Q: The target is a DUF5615 domain-containing protein from Terriglobia (the sequence may be one domain of it), and the starting binder is a nanobody.

Target sequence: MKSSQQFTNEEDLVELSKQGYFTIMLDENLRVLEAALEDDGFKVVVPHPGLKDETLKRQARGWAILTKNSRDFIDEAVRYDYDVIGIEDIKFVDGKTDRTNETVRKISSAVRRSQLATRKGNFSLKIRDNGSFHLEQLV

Starting nanobody: QVQLVESGGGLVQPRGSLRLSCAASGFTGNPYSMSWYRQAPGKEREMVSTIMIAIERTNYSDSVKGRFTISRDNAKNTVYLHMNSLKPEDTAVYYCNAERNDLNPWGQGTQVTVSS

Predicted starting complex, target first:
Amino acid sequence: MKSSQQFTNEEDLVELSKQGYFTIMLDENLRVLEAALEDDGFKVVVPHPGLKDETLKRQARGWAILTKNSRDFIDEAVRYDYDVIGIEDIKFVDGKTDRTNETVRKISSAVRRSQLATRKGNFSLKIRDNGSFHLEQLV
Amino acid sequence: QVQLVESGGGLVQPRGSLRLSCAASGFTGNPYSMSWYRQAPGKEREMVSTIMIAIERTNYSDSVKGRFTISRDNAKNTVYLHMNSLKPEDTAVYYCNAERNDLNPWGQGTQVTVSS
């Protein structure tokens, strides 16, 4: 039983980045996905909701940002050296467990099949509601 | 609660092969990674190989690259170390380790001895 889910503050983000693990940073409105992603074996962080996007981007070096708003992150992904995983096209209702697990299965499958975590460069991985994906290298 | 049990160690001749197994129990999901370490007498424990489960990435120490292969079966609870072209310098106790959040269990170890 998890006692509570905690947001990750800026200082803790810096310490986590030193580990060098492929890490998924969740947009704040996707924190419901955290436990299921961890159950699939991912390293996951959920930043404090008060942190600005600029701070999140600086701290996401070498990580992937999971979001329903890919356009907010794609233009600076190369500058800050992160990947973007976009799920805006997945029909997701916050708080419904069966949709949560299904959504995480789609993310896990897309990350593995795209080989996102092992590629050099910065990528946008856009995942569709049927689980197919489009991978685009960003420049 | 969470337990890792190694098996498959033994005595083997140089250039021989051996397969170690690490059976994990008590996890409710996948760990982030599972690793093999080894410790020879009088030496520090050293990383041999790691598999990161969700992203399916493997890493090897330089001393074993090309000779050892780490793998996981589809049942998600067992990791293997396939050791080929064994050398006397591979003689050690081999330990399995897993990492998930604040859980970092170790197995008890299995002895591998390479001698002519």

Residues are numbered straight along each chain. Structures and outcomes here are computed, not measured: each change in binding reflects how a structure prediction model rates that variant's interface. Every variant is built on the best design so far, the current lead. The first is G29→R, in CDR1. How does it do?

A: Predicted affinity falls. In the starting design, G29 makes only slight contact with the target's D39. An arginine might look attractive beside that acidic residue, but the model can't place R29 with any confidence. A likely reason is size: a long side chain now has to fit where glycine had none. The starting design stays the lead.

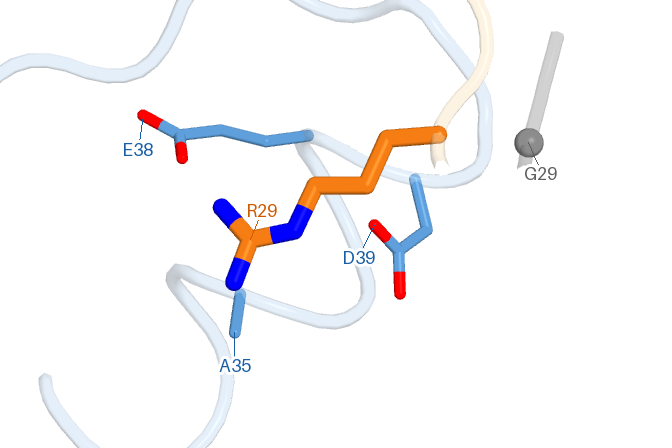
Close-up of G29→R, with the old side chain in gray, the new one in orange and the target's A35, E38 and D39 in blue. Each close-up shows one of several predicted models, with close polar atoms joined by dashes; the text goes by what most predictions agree on, which may be fewer bonds.

Q: Staying in CDR1, what about P31→R/Y32→E on the same lead?

A: Predicted affinity falls a long way. P31 only skims the target's G41, while Y32 lies against the target's Y21 and K43. Neither replacement gets a trustworthy placement. Glutamate could in principle suit K43's positive charge, but it has no aromatic ring to set against Y21, which may be part of the problem. The two swaps came together, so the loss can't be assigned to either. The lead is unchanged.

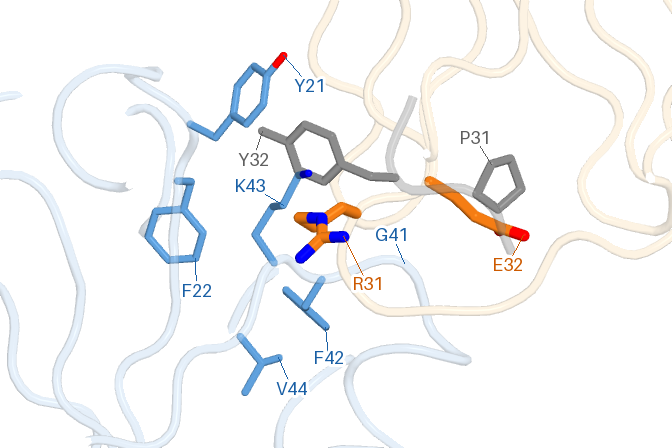
Close-up of P31→R/Y32→E laid onto the earlier design's pose, with the target's Y21, F22, G41, F42, K43 and V44.

Q: Next, Y32→W/R100→K, which pairs CDR1 with CDR3.

A: Predicted affinity rises, and this becomes the current lead. W32 still covers the target's Y21 and K43, reaches G41 as well, and its side chain hydrogen-bonds to the backbone of F42. At position 100, the arginine's salt bridge with the target's D39 is gone, and the K100 side chain hydrogen-bonds to the backbone of E38 instead. The whole pose shifts: S33 gains a hydrogen bond to Y21 and M52 comes to rest on Y21, while E99 loses its salt bridge with K43. Tryptophan's larger aromatic surface plausibly helps, but the credit belongs to the pair.

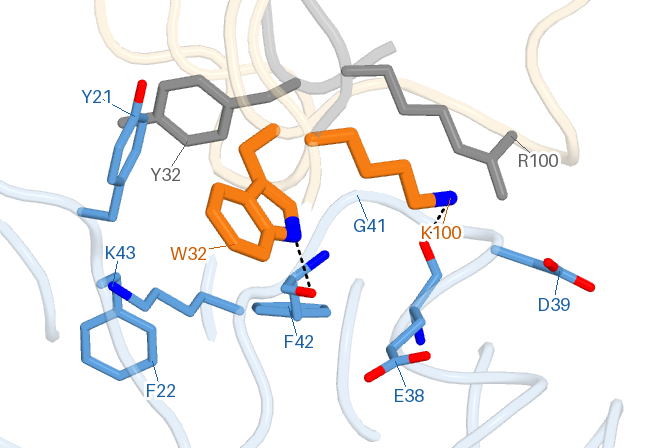
Close-up of Y32→W/R100→K, with the target's Y21, F22, E38, D39, G41, F42 and K43.

Q: Moving to CDR2, how does I53→L/A54→E fare on that lead?

A: Predicted affinity drops sharply. I53 has only a light contact with the target's D40. A54 does more: it nestles against G41 and F42, and its backbone hydrogen-bonds to R112. With the swaps in place, neither residue is modelled reliably. Glutamate is much bigger than alanine and may not fit against G41 and F42, though the change at I53 clouds that reading. The lead stays.

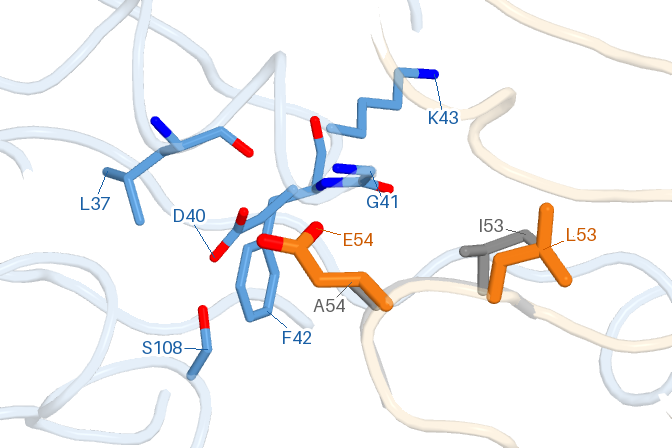
Close-up of I53→L/A54→E laid onto the earlier design's pose, with the target's L37, D40, G41, F42, K43 and S108.

Q: A smaller change at the same spot, then: G29→S/A54→T.

A: This is another large fall in predicted affinity. S29 replaces a glycine that has little contact with the target's D39, and T54 replaces the alanine resting on G41 and F42. The model is unsure where both new residues go. Threonine is only modestly larger than alanine, so the space at 54 may be tight, but the serine could share the blame. The lead holds.

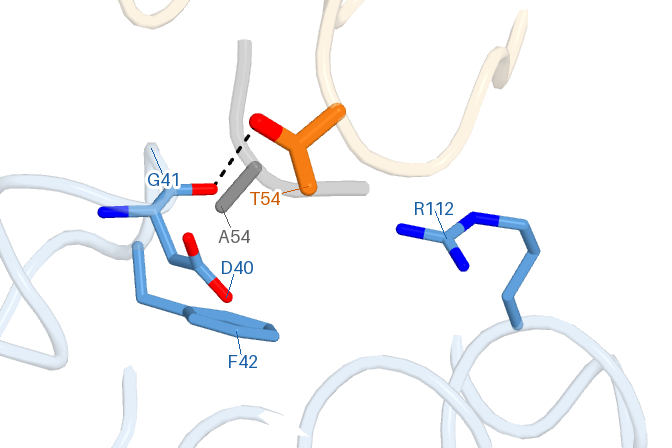
Close-up of A54→T from the variant G29→S/A54→T, with the target's D40, G41, F42 and R112.

Q: What does E56→G do, on its own in CDR2?

A: It lowers predicted affinity by a wide margin. E56 lies along the target's R112, an acidic side chain beside a basic one. Glycine has no side chain to offer there, and the model no longer positions the residue with confidence. Losing that side-chain contact is the simplest explanation. The lead is kept.

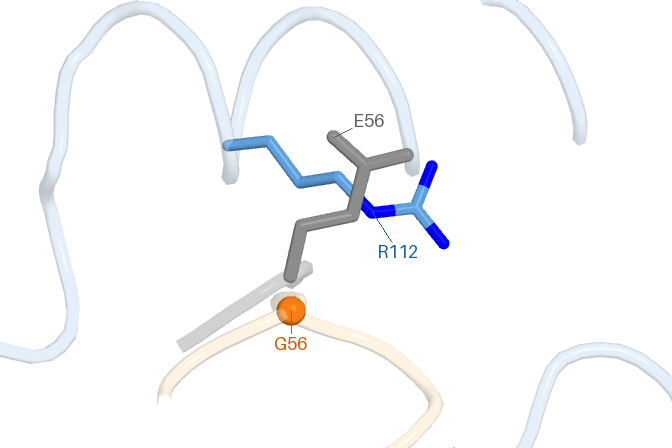
Close-up of E56→G, with the target's R112.

Q: And M52→Q, also in CDR2?

A: Predicted affinity rises, giving a new current lead. M52 sits against the target's G20 and Y21. Q52 keeps the contact with Y21, gives up the one with G20, and adds a side-chain hydrogen bond to the backbone of F22. The pose shifts too. The gain probably comes from glutamine's polar end, which can form a hydrogen bond that methionine's side chain is poorly suited to make.

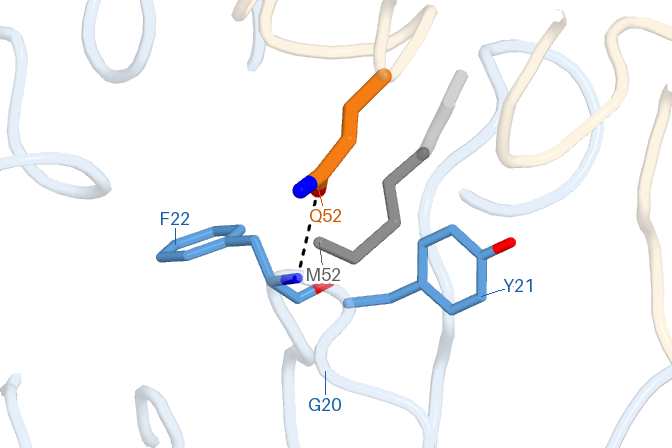
Close-up of M52→Q, with the target's G20, Y21 and F22.

Q: E56→G comes up again, now on the lead carrying Q52. Does the new background change anything?

A: Predicted affinity still falls, though less steeply than before. E56 was again lying on the target's R112, and G56 keeps no stable contact with the target. The effect spreads to its neighbors: I55 loses its contact with F42, and R57 loses its contact with T118. As before, the missing side chain is the likely cause. The lead doesn't move.

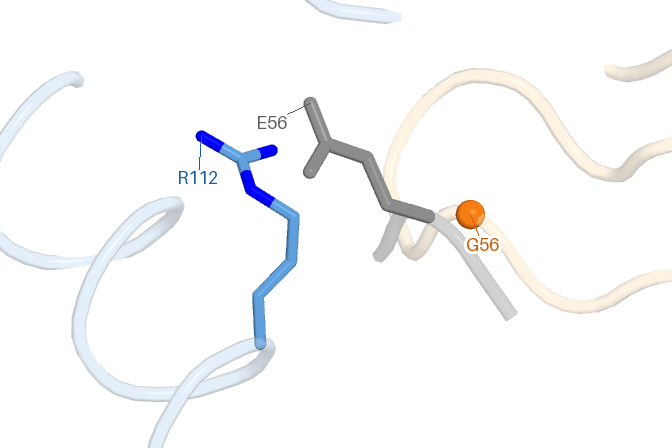
Close-up of E56→G on the lead carrying Q52, with the target's R112.

Q: I53→S, by itself?

A: Predicted affinity falls. The contacts don't really show why: I53 only just meets the target's D40, and S53 makes similarly light contact with D40 and G41. Serine is smaller and more polar than isoleucine, so lost greasy bulk may matter, but that is a guess. The lead remains as it was.

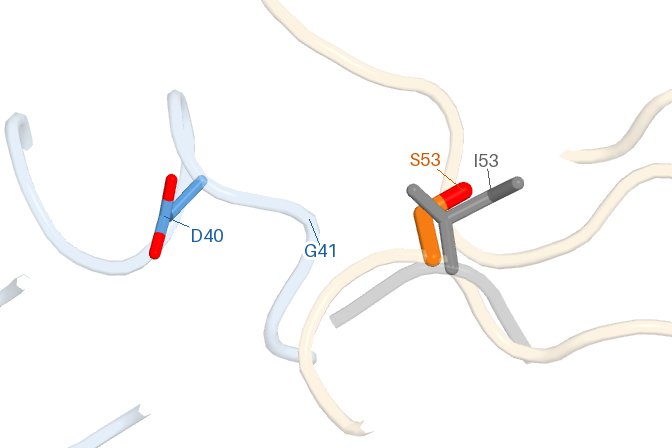
Close-up of I53→S, with the target's D40 and G41.

Q: G29→R also returns, on a lead that now has W32, Q52 and K100. Is the result the same?

A: It is worse: predicted affinity falls heavily. Yet this time R29 is placed, lying against the target's D39, and N30's side chain gains a hydrogen bond to D39's backbone. The cost shows elsewhere. The pose shifts, N30 comes away from D40, and I55 comes away from F42. Making room for the long arginine may disturb contacts that matter more than the one it gains. The lead stands.

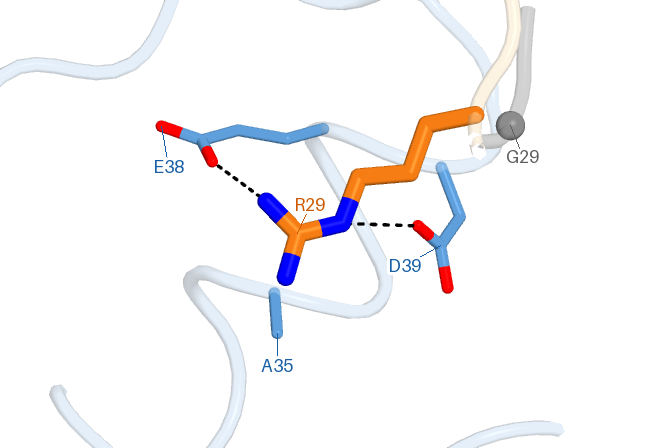
Close-up of G29→R, with the old binder laid onto the new pose and the target's A35, E38 and D39.

Q: What about S33→R/E56→Q, one swap in CDR1 and one in CDR2?

A: Predicted affinity falls far, and the contacts at these two positions don't explain it. R33 keeps both the hydrogen bond to the target's Y21 and the contact with its ring, just as S33 had. Q56 still lies against R112, as E56 did. The pose does shift, and arginine's extra bulk and charge may contribute, but the two swaps can't be separated. The lead is retained.

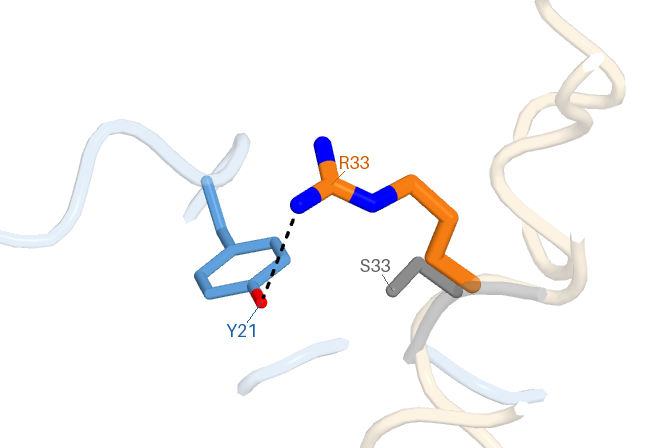
Close-up of S33→R from the variant S33→R/E56→Q, with the target's Y21.

Q: Back to position 54, with A54→R alone.

A: Predicted affinity falls steeply, and here no second swap confuses the picture. A54 fits against the target's G41 and F42 and hydrogen-bonds to R112 through its backbone. R54 has no dependable placement. Size is again the likeliest reason, since arginine is far longer than alanine. The lead is not replaced.

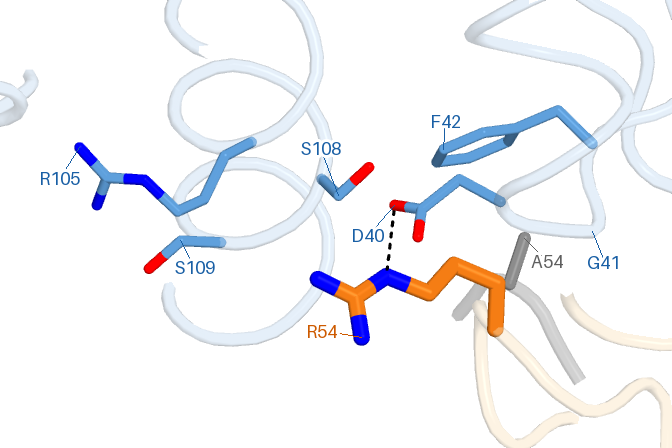
Close-up of A54→R, with the target's D40, G41, F42, R105, S108 and S109.

Q: Now CDR3: E99→D/L103→V, two conservative swaps.

A: Predicted affinity falls. E99 both hydrogen-bonds to the target's Y21 and lies against it. D99 keeps the hydrogen bond but loses the broader contact, which fits its shorter side chain. Position 103 has no lasting contact with the target before or after, so the visible change is at 99, though V103 can't be ruled out as a contributor. The lead is the same.

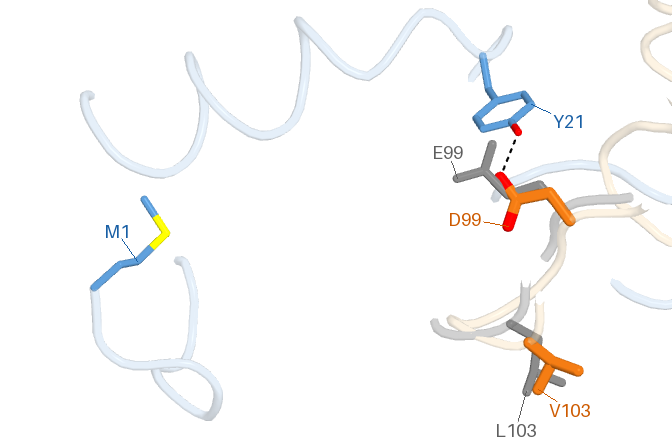
Close-up of E99→D/L103→V, with the target's M1 and Y21.

Q: And a more drastic CDR3 pair, E99→K/K100→Y?

A: Predicted affinity plunges. The lead has E99 engaged with the target's Y21 and the K100 side chain hydrogen-bonded to the backbone of E38. Neither new residue can be placed with assurance. Changing size and charge at two neighboring contact positions may be too much at once, but the pair doesn't show which swap does the harm. The lead survives.

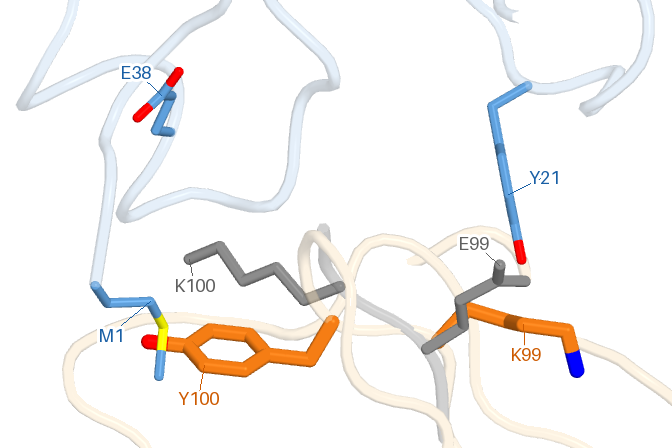
Close-up of E99→K/K100→Y laid onto the earlier design's pose, with the target's M1, Y21 and E38.

Q: T28→Y/R57→P, in CDR1 and CDR2?

A: Predicted affinity falls by a large amount. T28 makes faint contact with the target's D39, and R57 rests on T118. Both replacements are left without a reliable position. Proline restricts the backbone, which may upset CDR2, but the bulky tyrosine at 28 could be responsible as well. The lead carries on.

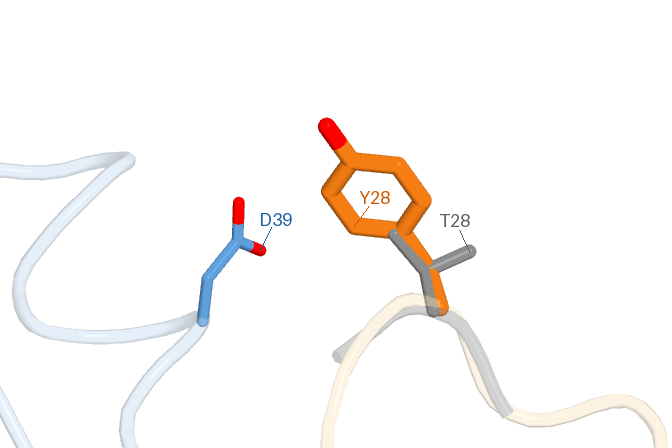
Close-up of T28→Y from the variant T28→Y/R57→P, laid onto the earlier design's pose, with the target's D39.

Q: A54→L/E56→P, both in CDR2?

A: Here too, predicted affinity falls severely. A54's snug contact with the target's G41 and F42 and E56's contact with R112 both give way to uncertain placements. Leucine is greasy, like much of F42's surface, so the trouble at 54 may be size rather than polarity. The proline at 56 is an equally possible culprit. The lead is untouched.

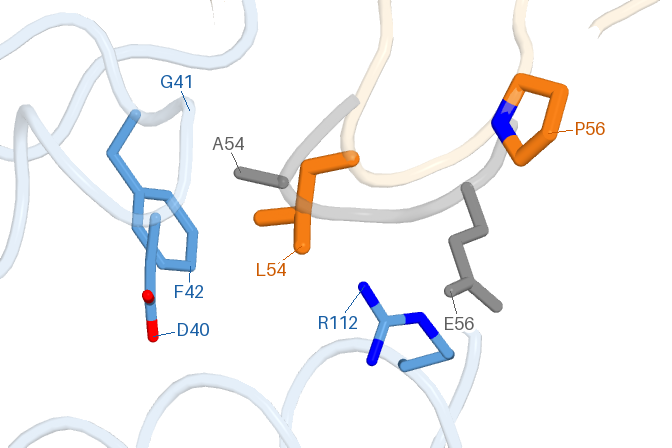
Close-up of A54→L/E56→P, with the target's D40, G41, F42 and R112.

Q: Then E56→Y/R57→G, on the same lead?

A: Predicted affinity rises, and the lead changes. Y56 keeps the contact with the target's R112 and extends onto D12 and L13, with a backbone-to-backbone hydrogen bond to V14. G57 gives up R57's contact with T118 and only lightly meets V14 and L16. As the pose shifts, Q52 and I55 both reach L16, and T58 reaches L13. Tyrosine's broad ring may help cover this loop, but the pair shares the credit.

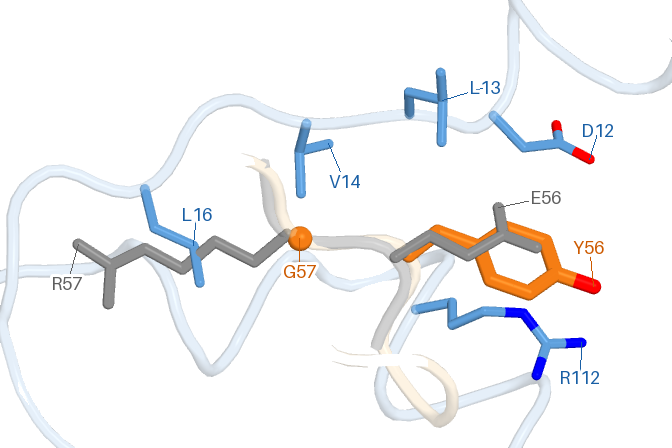
Close-up of E56→Y/R57→G, with the old binder laid onto the new pose and the target's D12, L13, V14, L16 and R112.

Q: And T28→S/Y56→N, on this new lead?

A: Predicted affinity rises, and the variant takes over as lead. S28 keeps the same faint contact with the target's D39. N56 drops the contact with D12 but stays against L13 and R112, keeps the backbone hydrogen bond to V14, and adds a side-chain hydrogen bond to the backbone of E10. N30's side chain also gains one to the backbone of D40. Asparagine's compact, polar side chain may suit this loop's exposed backbone, though T28→S came along with it.

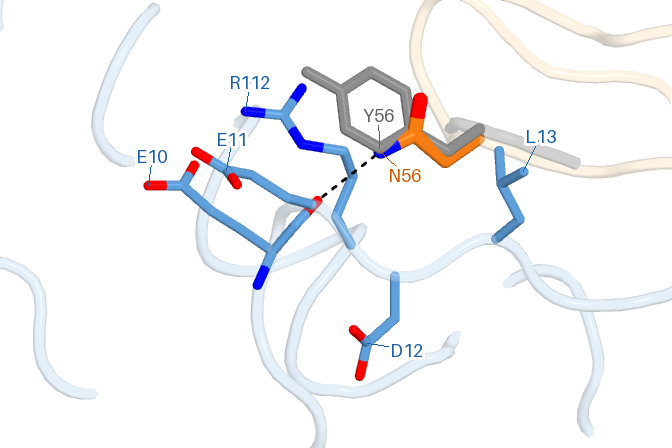
Close-up of Y56→N from the variant T28→S/Y56→N, with the target's E10, E11, D12, L13 and R112.

Q: Which design ends up best?

A: That last variant. It carries T28→S, Y32→W, M52→Q, E56→N, R57→G and R100→K, and its predicted affinity is far above the starting design's.

Final nanobody: QVQLVESGGGLVQPRGSLRLSCAASGFSGNPWSMSWYRQAPGKEREMVSTIQIAINGTNYSDSVKGRFTISRDNAKNTVYLHMNSLKPEDTAVYYCNAEKNDLNPWGQGTQVTVSS

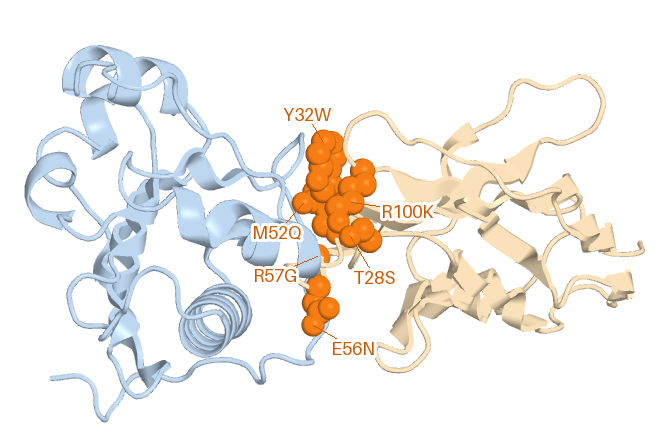
The whole final complex, with the target in pale blue, the binder in pale orange and the side chains that differ from the start as orange spheres.

Q: So what does this target want from a binder?

A: The predictions favor a CDR2 that runs along the target's loop from E10 to L16 and uses its exposed backbone. At 52, a polar side chain that can hydrogen-bond does better than methionine; in the final model, Q52 bonds to the backbone of G20 and F22. At 56, a side chain that reaches the loop and R112 is favored. Glycine there lowers the prediction on two different leads, while tyrosine and then asparagine each appear in improved pairs. Around them, I55 supplies greasy contact with L16, F22 and A117, and T58 and N59 add hydrogen bonds along the loop.

Position 54 calls for something small. Arginine alone is strongly disfavored, and glutamate, threonine and leucine all appear in pairs that fall far. I53 is also best left alone, since serine lowers the prediction even though the contacts barely change.

In CDR1, an aromatic residue at 32 suits the target's Y21 and K43, with tryptophan favored as part of a pair. Glycine is preferred to arginine at 29, even with D39 close by. In CDR3, glutamate at 99 engages Y21, and lysine at 100 reaches the backbone of E38; the pairs that alter them lose ground.

What to avoid, then, is bulk at 29 and 54, a bare glycine at 56 and, more tentatively, proline at 56 or 57. An opposite charge nearby is not enough to justify a swap: the arginine at 29 does reach D39 in one model, and the predicted affinity still falls.